The site on this restriction alleviation protein, a Lar family member from Collinsella, poses a mixed chemical problem. Nonpolar side chains on its strands and helix lie among aspartates and an arginine, so a binder must cover greasy surface without burying charges unpaired.

Target sequence: MDILPCPFCGNSDIEPSRYDVDMYDGTDGVTVYDVRMIMNCGDCNMHMIGPDGIADSIDDAEDTARILLIRQWNARWTPSDRGADELV

Starting design, a 90-residue minibinder: QLSEKEARRIMKNAMYLLIKVARKNGLSEDSLEKLQEFAKEFEKVLPGFSREELDEFLQFVREKAEENEDDFEELYESIIEWFRERFRRR

Predicted starting complex, target first:
Amino acid sequence: MDILPCPFCGNSDIEPSRYDVDMYDGTDGVTVYDVRMIMNCGDCNMHMIGPDGIADSIDDAEDTARILLIRQWNARWTPSDRGADELV
Amino acid sequence: QLSEKEARRIMKNAMYLLIKVARKNGLSEDSLEKLQEFAKEFEKVLPGFSREELDEFLQFVREKAEENEDDFEELYESIIEWFRERFRRR
């Protein structure tokens, strides 16, 4: 899935990074990891925190959270988001 | 007398099972959309359930995830229908 440029400044040098990790015992007795990812635009300091990715390994949790964040980030390019161009 | 922390833990356990089945079945665009919608809707209704109802819910999710480990859509619909029935009776 392609990552669209920042909708505020057009910066395309952006990538998801890990925001936080939590872990706890799941229903099946294994350690469960709960990861959130964050998208930062370094040019305009815009950021977005994505939905939780939850899995029994940190790599799988992060992978899920990354996919969900990119979906959420790319959805900001809808026509209804054009009014947000003035955010500093 | 259910704490917000306990309710969130139950939600996260349900989400874990949903995501596990979704990943086993390819994490399709449809499943991703449903996972995001479930997280949003569950957060709205969670404070209205008792401890006993949430324990029943999690047990139901465990059973349905096992029964439908190869069919995310069937699992998701079963869970949503459980919520709709319980919520409407309240």

All structures and outcomes here are computed predictions, untested by experiment. Initially, the binder's first helix lies against the target's strands and reaches its helix at Asp60, the second meets target Ile67, Leu68 and Arg71, and the third touches target Thr27. Each variant alters the binder and is compared with the running best, at first the starting design.

## Variant 1: Lys12→Pro

There is reason to expect that Lys12→Pro weakens binding. In the first helix, Lys12 packs against target Tyr24 and Ile54 and forms a salt bridge with target Asp34. Proline removes the charge and a backbone hydrogen-bond donor, probably disturbing the helix too. No reliable pose emerges.

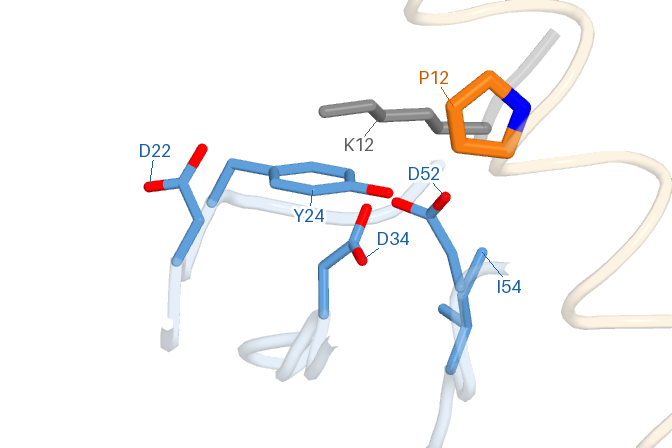
Lys12→Pro near target Tyr24, Asp34 and Ile54, with the old side chain gray, the new one orange and target residues blue. Dashes in these pictures mark polar contacts in a single prediction; the description keeps to bonds found in a majority of the models.

## Variant 2: Leu17→Ile + Glu29→Met

The predicted effect of Leu17→Ile + Glu29→Met on affinity is detrimental. Leu17 only grazes target Thr27, while Glu29, in the second helix, pairs with target Arg71. Methionine cannot form that salt bridge, and β-branched isoleucine suits helices less well. The pose is uncertain, and either change could be responsible.

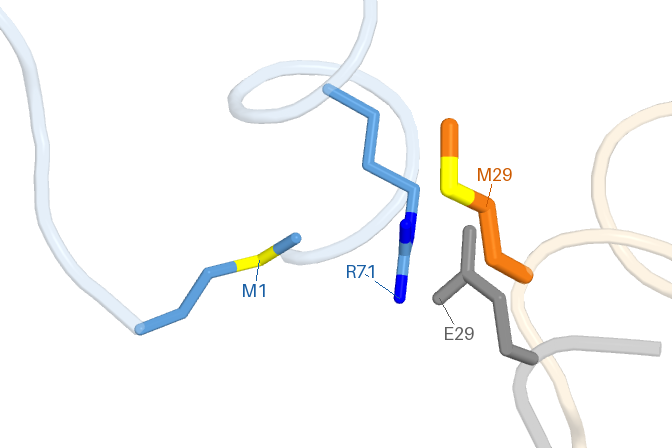
Glu29→Met beside target Met1 and Arg71.

## Variant 3: Leu27→Ala

Leu27→Ala is likely a major setback. This loop leucine scarcely reaches target Ile67, so its contacts do not explain the loss of a dependable pose. It may instead support the turn between the binder's first two helices.

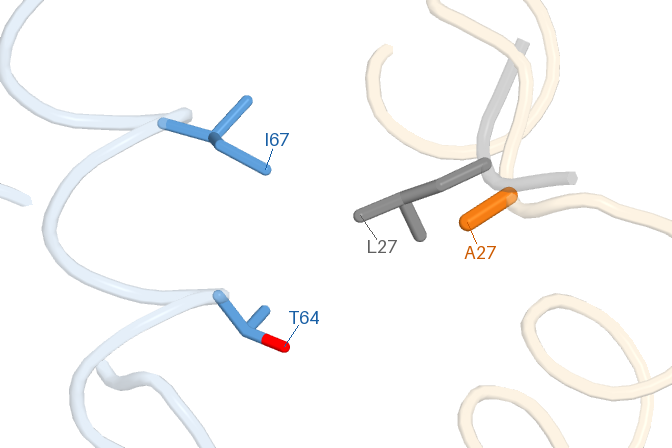
Leu27→Ala beside target Thr64 and Ile67.

## Variant 4: Arg23→Ala

Following Arg23→Ala, the complex is predicted to be much less stable. From the first helix, Arg23 forms salt bridges with target Asp60 and Asp63 and a hydrogen bond with target Thr64. Alanine has neither the reach nor the polar groups for these, which may be why the binder finds no clear placement.

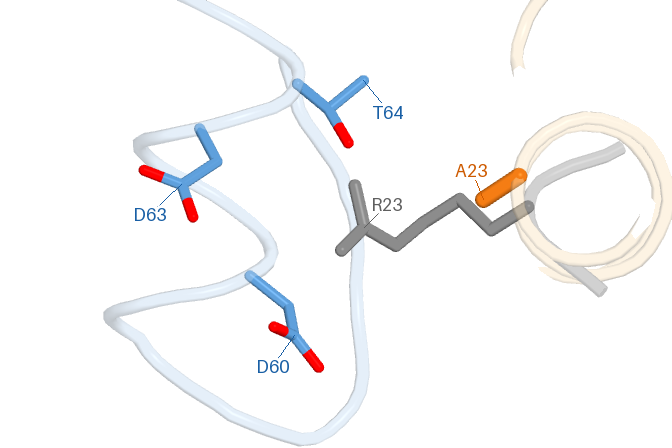
Arg23→Ala facing target Asp60, Asp63 and Thr64.

## Variant 5: Glu29→Leu

Glu29→Leu is expected to weaken binding. The salt bridge with target Arg71 gives way to a glancing contact. Binder Leu27 now packs against target Ile67, but binder Gln36 loses both its contact with target Leu68 and its hydrogen bond to Arg71. The new packing apparently fails to repay these losses.

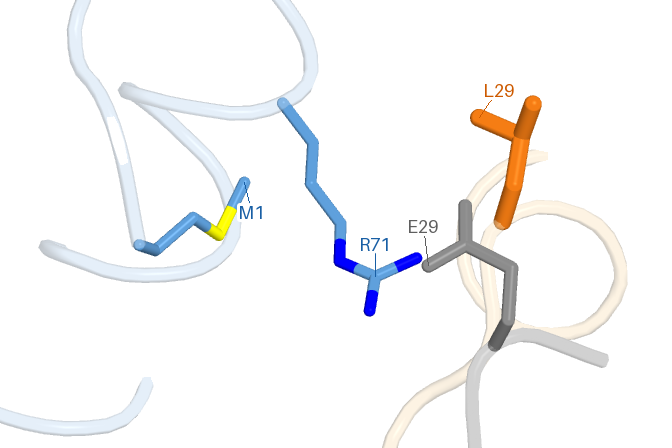
Glu29→Leu with target Met1 and Arg71.

## Variant 6: Lys12→Leu + Leu27→Ser

The computed effect of Lys12→Leu + Leu27→Ser on affinity is strongly detrimental. Leucine suits a helix but cannot replace the lysine's pairing with target Asp34. Serine, like alanine earlier, strips nonpolar bulk from the loop near target Ile67. Both are plausible liabilities, and no trustworthy pose remains.

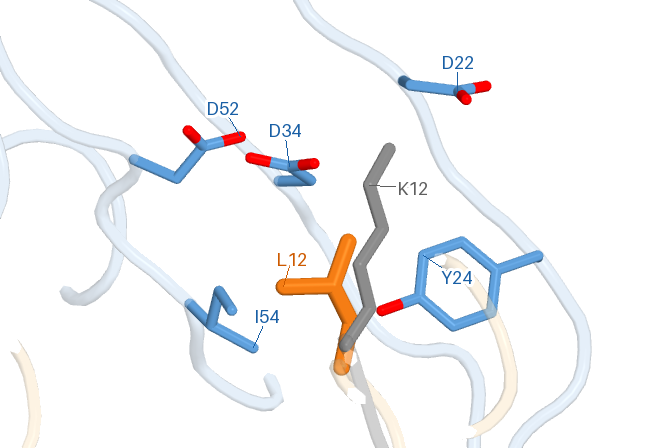
Lys12→Leu near target Tyr24, Asp34 and Ile54.

## Variant 7: Lys20→Ile + Gln36→Phe

Lys20→Ile + Gln36→Phe is likely a large setback. Lys20, in the first helix, pairs with target Asp28; Gln36, in the second, rests on target Leu68 and hydrogen-bonds to target Arg71. Neither nonpolar replacement can keep its predecessor's polar interaction. The binder's position becomes uncertain, and the two effects cannot be separated.

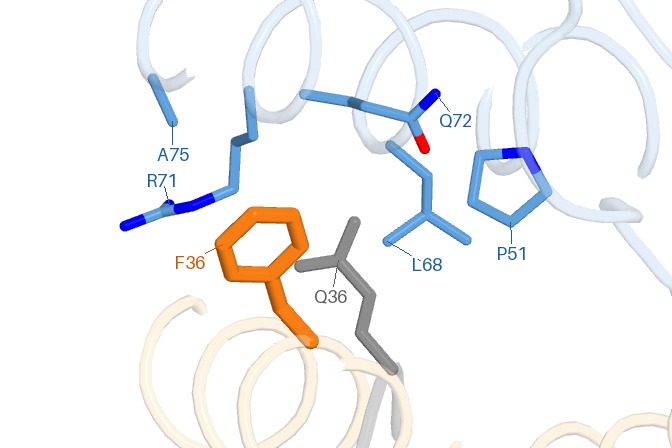
Gln36→Phe near target Pro51, Leu68 and Arg71.

## Variant 8: Lys12→Phe + Glu29→Leu

With Lys12→Phe + Glu29→Leu, the modelled complex is far less stable and lacks a well-defined pose. The charged partners of target Asp34 and Arg71 disappear together. Leu29 alone costs less, suggesting that phenylalanine adds to the damage, perhaps by placing an uncharged ring beside a carboxylate.

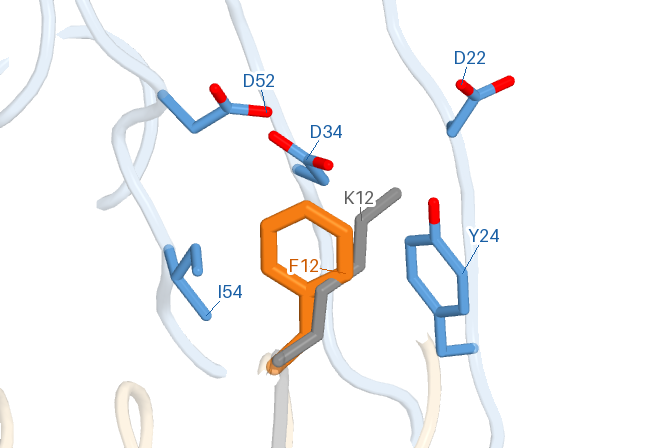
Lys12→Phe among target Tyr24, Asp34 and Ile54.

## Variant 9: Glu29→Met + Glu33→Asp

There is reason to expect much weaker binding from Glu29→Met + Glu33→Asp. Methionine again forfeits the salt bridge with target Arg71. Glu33, a helical turn away, only brushes that arginine, and aspartate keeps its charge on a shorter side chain. Without a reliable pose, the aspartate's contribution is unknown.

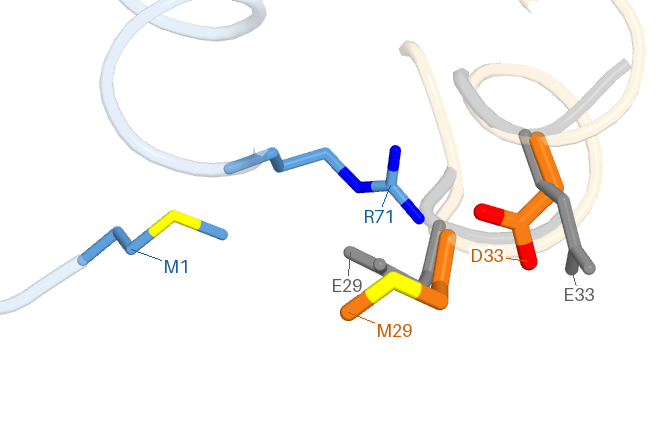
Glu29→Met + Glu33→Asp near target Met1 and Arg71, with the variant laid onto the earlier design's pose.

## Variant 10: Tyr16→Phe + Glu29→Tyr

The expected effect of Tyr16→Phe + Glu29→Tyr on affinity is severely detrimental. Tyr16, in the first helix, covers target Val32, Ile54, Ala55 and Asp56. Phenylalanine keeps the ring but drops the hydroxyl, while Tyr29 removes the charge facing target Arg71. No convincing pose results, and the hydroxyl's importance is not isolated.

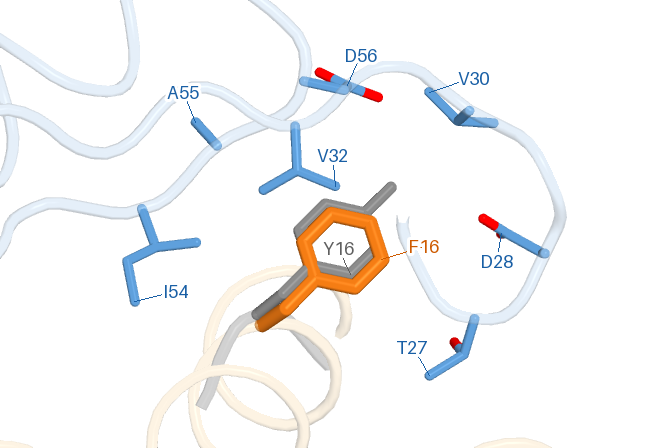
Tyr16→Phe beside target Val32, Ile54, Ala55 and Asp56.

## Variant 11: Arg23→Gln

Arg23→Gln is likely a substantial setback. Glutamine can hydrogen-bond, but it is shorter than arginine and offers no charge to target Asp60 and Asp63. As with alanine, the pose is unresolved, suggesting that polarity alone is insufficient here.

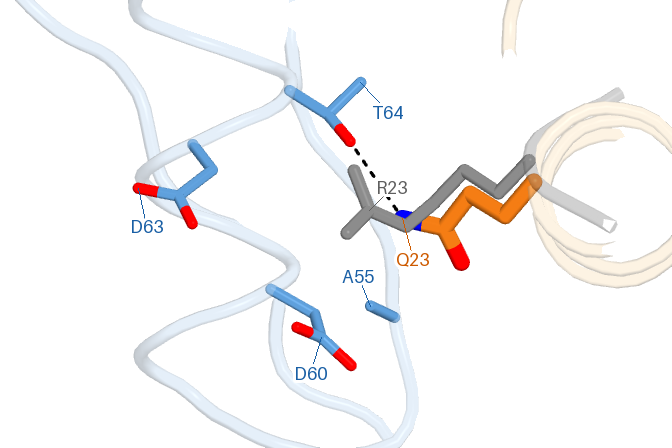
Arg23→Gln facing target Asp60, Asp63 and Thr64.

## Variant 12: Ile19→Phe + Glu67→Lys

Following Ile19→Phe + Glu67→Lys, the complex is predicted to be more stable. In the first helix, Ile19 contacts only target Ile54, whereas Phe19 also reaches target Gly53, Thr64 and Leu68, spanning strand and helix. Binder Tyr16 gains a hydrogen bond to target Asp56. Binder Arg23 gives up its salt bridges, instead hydrogen-bonding to the target's Ile54 backbone and packing against Ala55.

Position 67, in the third helix, makes no persistent target contact before or after. The ring's broader packing is the more evident explanation, although lysine could help electrostatically against this acidic target. Both substitutions enter the running best.

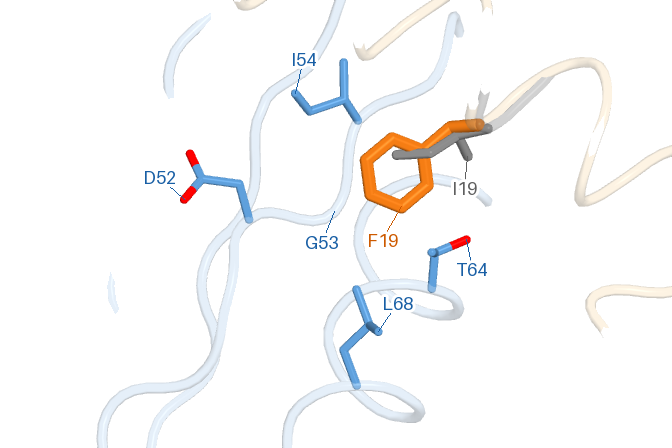
Ile19→Phe among target Gly53, Ile54, Thr64 and Leu68.

## Variant 13: Tyr16→Gln + Leu32→Lys

Tyr16→Gln + Leu32→Lys is expected to weaken binding greatly. Tyr16 now hydrogen-bonds to target Asp28 and Asp56 as well as covering the strands, and glutamine lacks its broad ring. Leu32, in the second helix, packs against target Ile67, Leu68 and Arg71, where lysine would bring like charges together. Either change could explain why no firm pose is found.

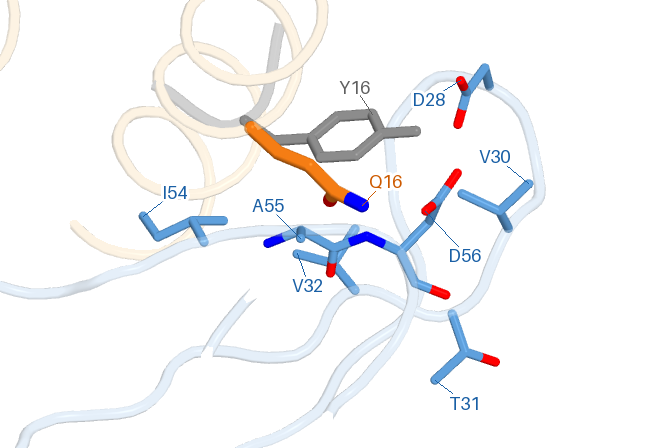
Tyr16→Gln near target Asp28, Val32, Ile54 and Asp56, with the variant laid onto the earlier design's pose.

## Variant 14: Glu29→Ile + Leu32→Gln

The modelled effect of Glu29→Ile + Leu32→Gln on affinity is detrimental. Ile29 packs against target Arg71 but cannot pair with its charge. Gln32 keeps only target Leu68 of the leucine's partners, and binder Gln36 loses its hydrogen bond to Arg71. The grip on the target helix seems to suffer in both polar and nonpolar contacts.

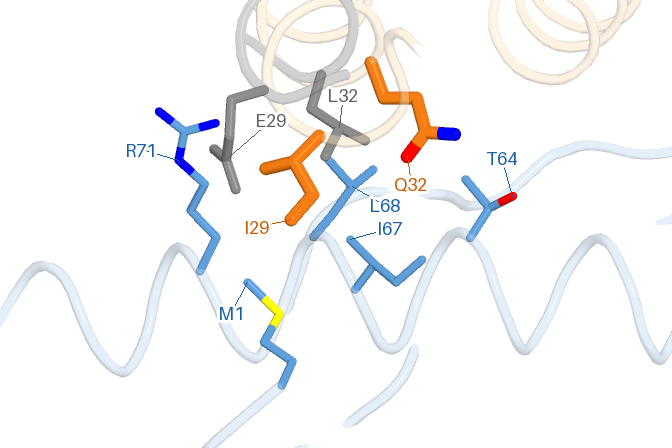
Glu29→Ile + Leu32→Gln beside target Ile67, Leu68 and Arg71.

## Variant 15: Arg9→Tyr + Arg23→Met

Arg9→Tyr + Arg23→Met is likely a setback. Arg9, early in the first helix, lies against target Tyr24, while Tyr9 merely skims target Asp25 and Thr27. Met23 packs against target Ala55 and Asp60 but cannot keep the hydrogen bond to the Ile54 backbone. A new hydrogen bond from binder Asn13 to the target's Thr27 backbone apparently does not compensate.

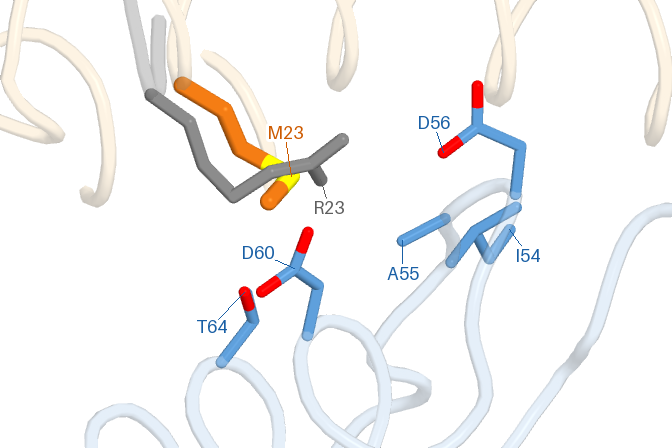
Arg23→Met near target Ile54, Ala55 and Asp60.

## Variant 16: Glu33→Asp + Phe42→Tyr

With Glu33→Asp + Phe42→Tyr, the computed complex is more stable. Asp33 turns a marginal contact with target Arg71 into a salt bridge, although binder Leu32 loses target Ile67. Position 42, also in the second helix, has no lasting target contact with either ring. Unlike in variant 9, Glu29 is present, so flanking Arg71 with carboxylates may explain the gain, though Tyr42 could contribute indirectly. Both substitutions are carried forward.

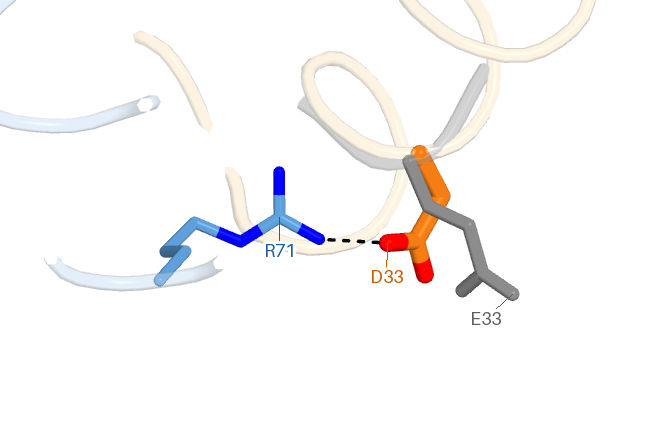
Glu33→Asp beside target Arg71.

## Variant 17: Leu17→Phe

There is reason to expect that Leu17→Phe strengthens binding. The larger ring packs against target Thr27, which leucine hardly reaches. Binder Arg62 trades its Thr27 contact for a salt bridge with target Asp28, binder Tyr16 loses its hydrogen bond to Asp28, and binder Lys12 packs against target Ile54. This single substitution accounts for the gain, probably through better coverage and the accompanying rearrangement, and is retained.

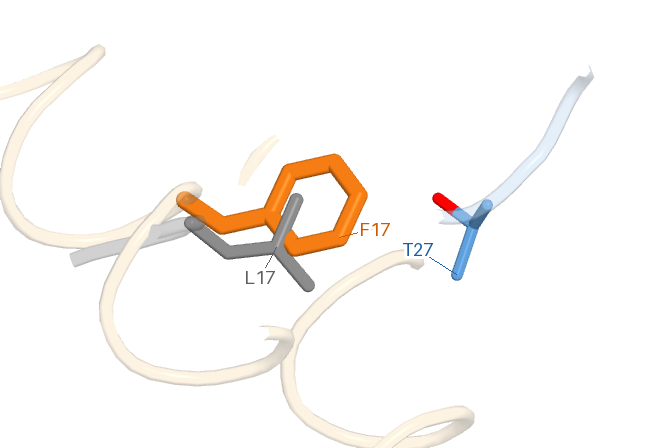
Leu17→Phe beside target Thr27.

## The resulting design

Variant 17 is the best overall, carrying Leu17→Phe + Ile19→Phe + Glu33→Asp + Phe42→Tyr + Glu67→Lys. Its interface is confidently modelled, and it is predicted to bind far better than the starting design.

Final sequence: QLSEKEARRIMKNAMYFLFKVARKNGLSEDSLDKLQEFAKEYEKVLPGFSREELDEFLQFVREKAEKNEDDFEELYESIIEWFRERFRRR

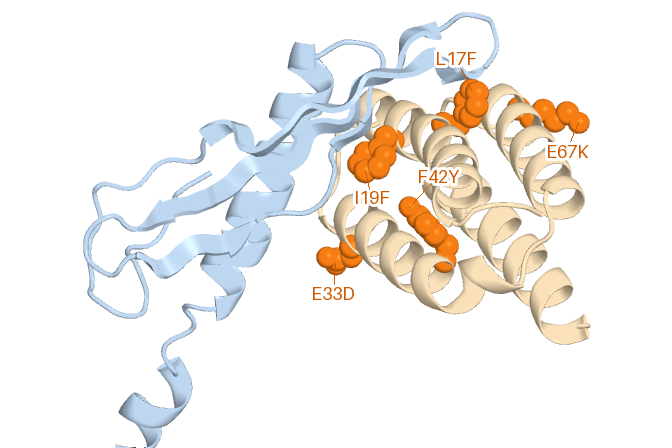
The whole final complex, with the target pale blue, the binder pale orange and side chains that differ from the start as orange spheres.

The predictions favor an aromatic center on the binder's first helix: Tyr16 over target Val32 and Ile54 with a hydrogen bond to Asp56, Phe17 on target Thr27, and Phe19 between target Ile54 and Leu68. Long, basic side chains surround it. Arg9 pairs with target Asp22, Lys12 with target Asp34 and Asp52, and Arg62 with target Asp28, while Arg23 hydrogen-bonds to the target's Ile54 backbone. On the second helix, they favor nonpolar Leu32 against target Leu68, with acidic Glu29 and Asp33 and hydrogen-bonding Gln36 around target Arg71.

They disfavor uncharged replacements at binder positions 12, 23 and 29, and a small residue at loop position 27. Polar replacements for Tyr16 or Leu32 and nonpolar ones for Lys20 or Gln36 also look unpromising, though they appear only in paired substitutions. Overall, the predictions favor adding bulk where packing is incomplete while keeping partners for the target's charges.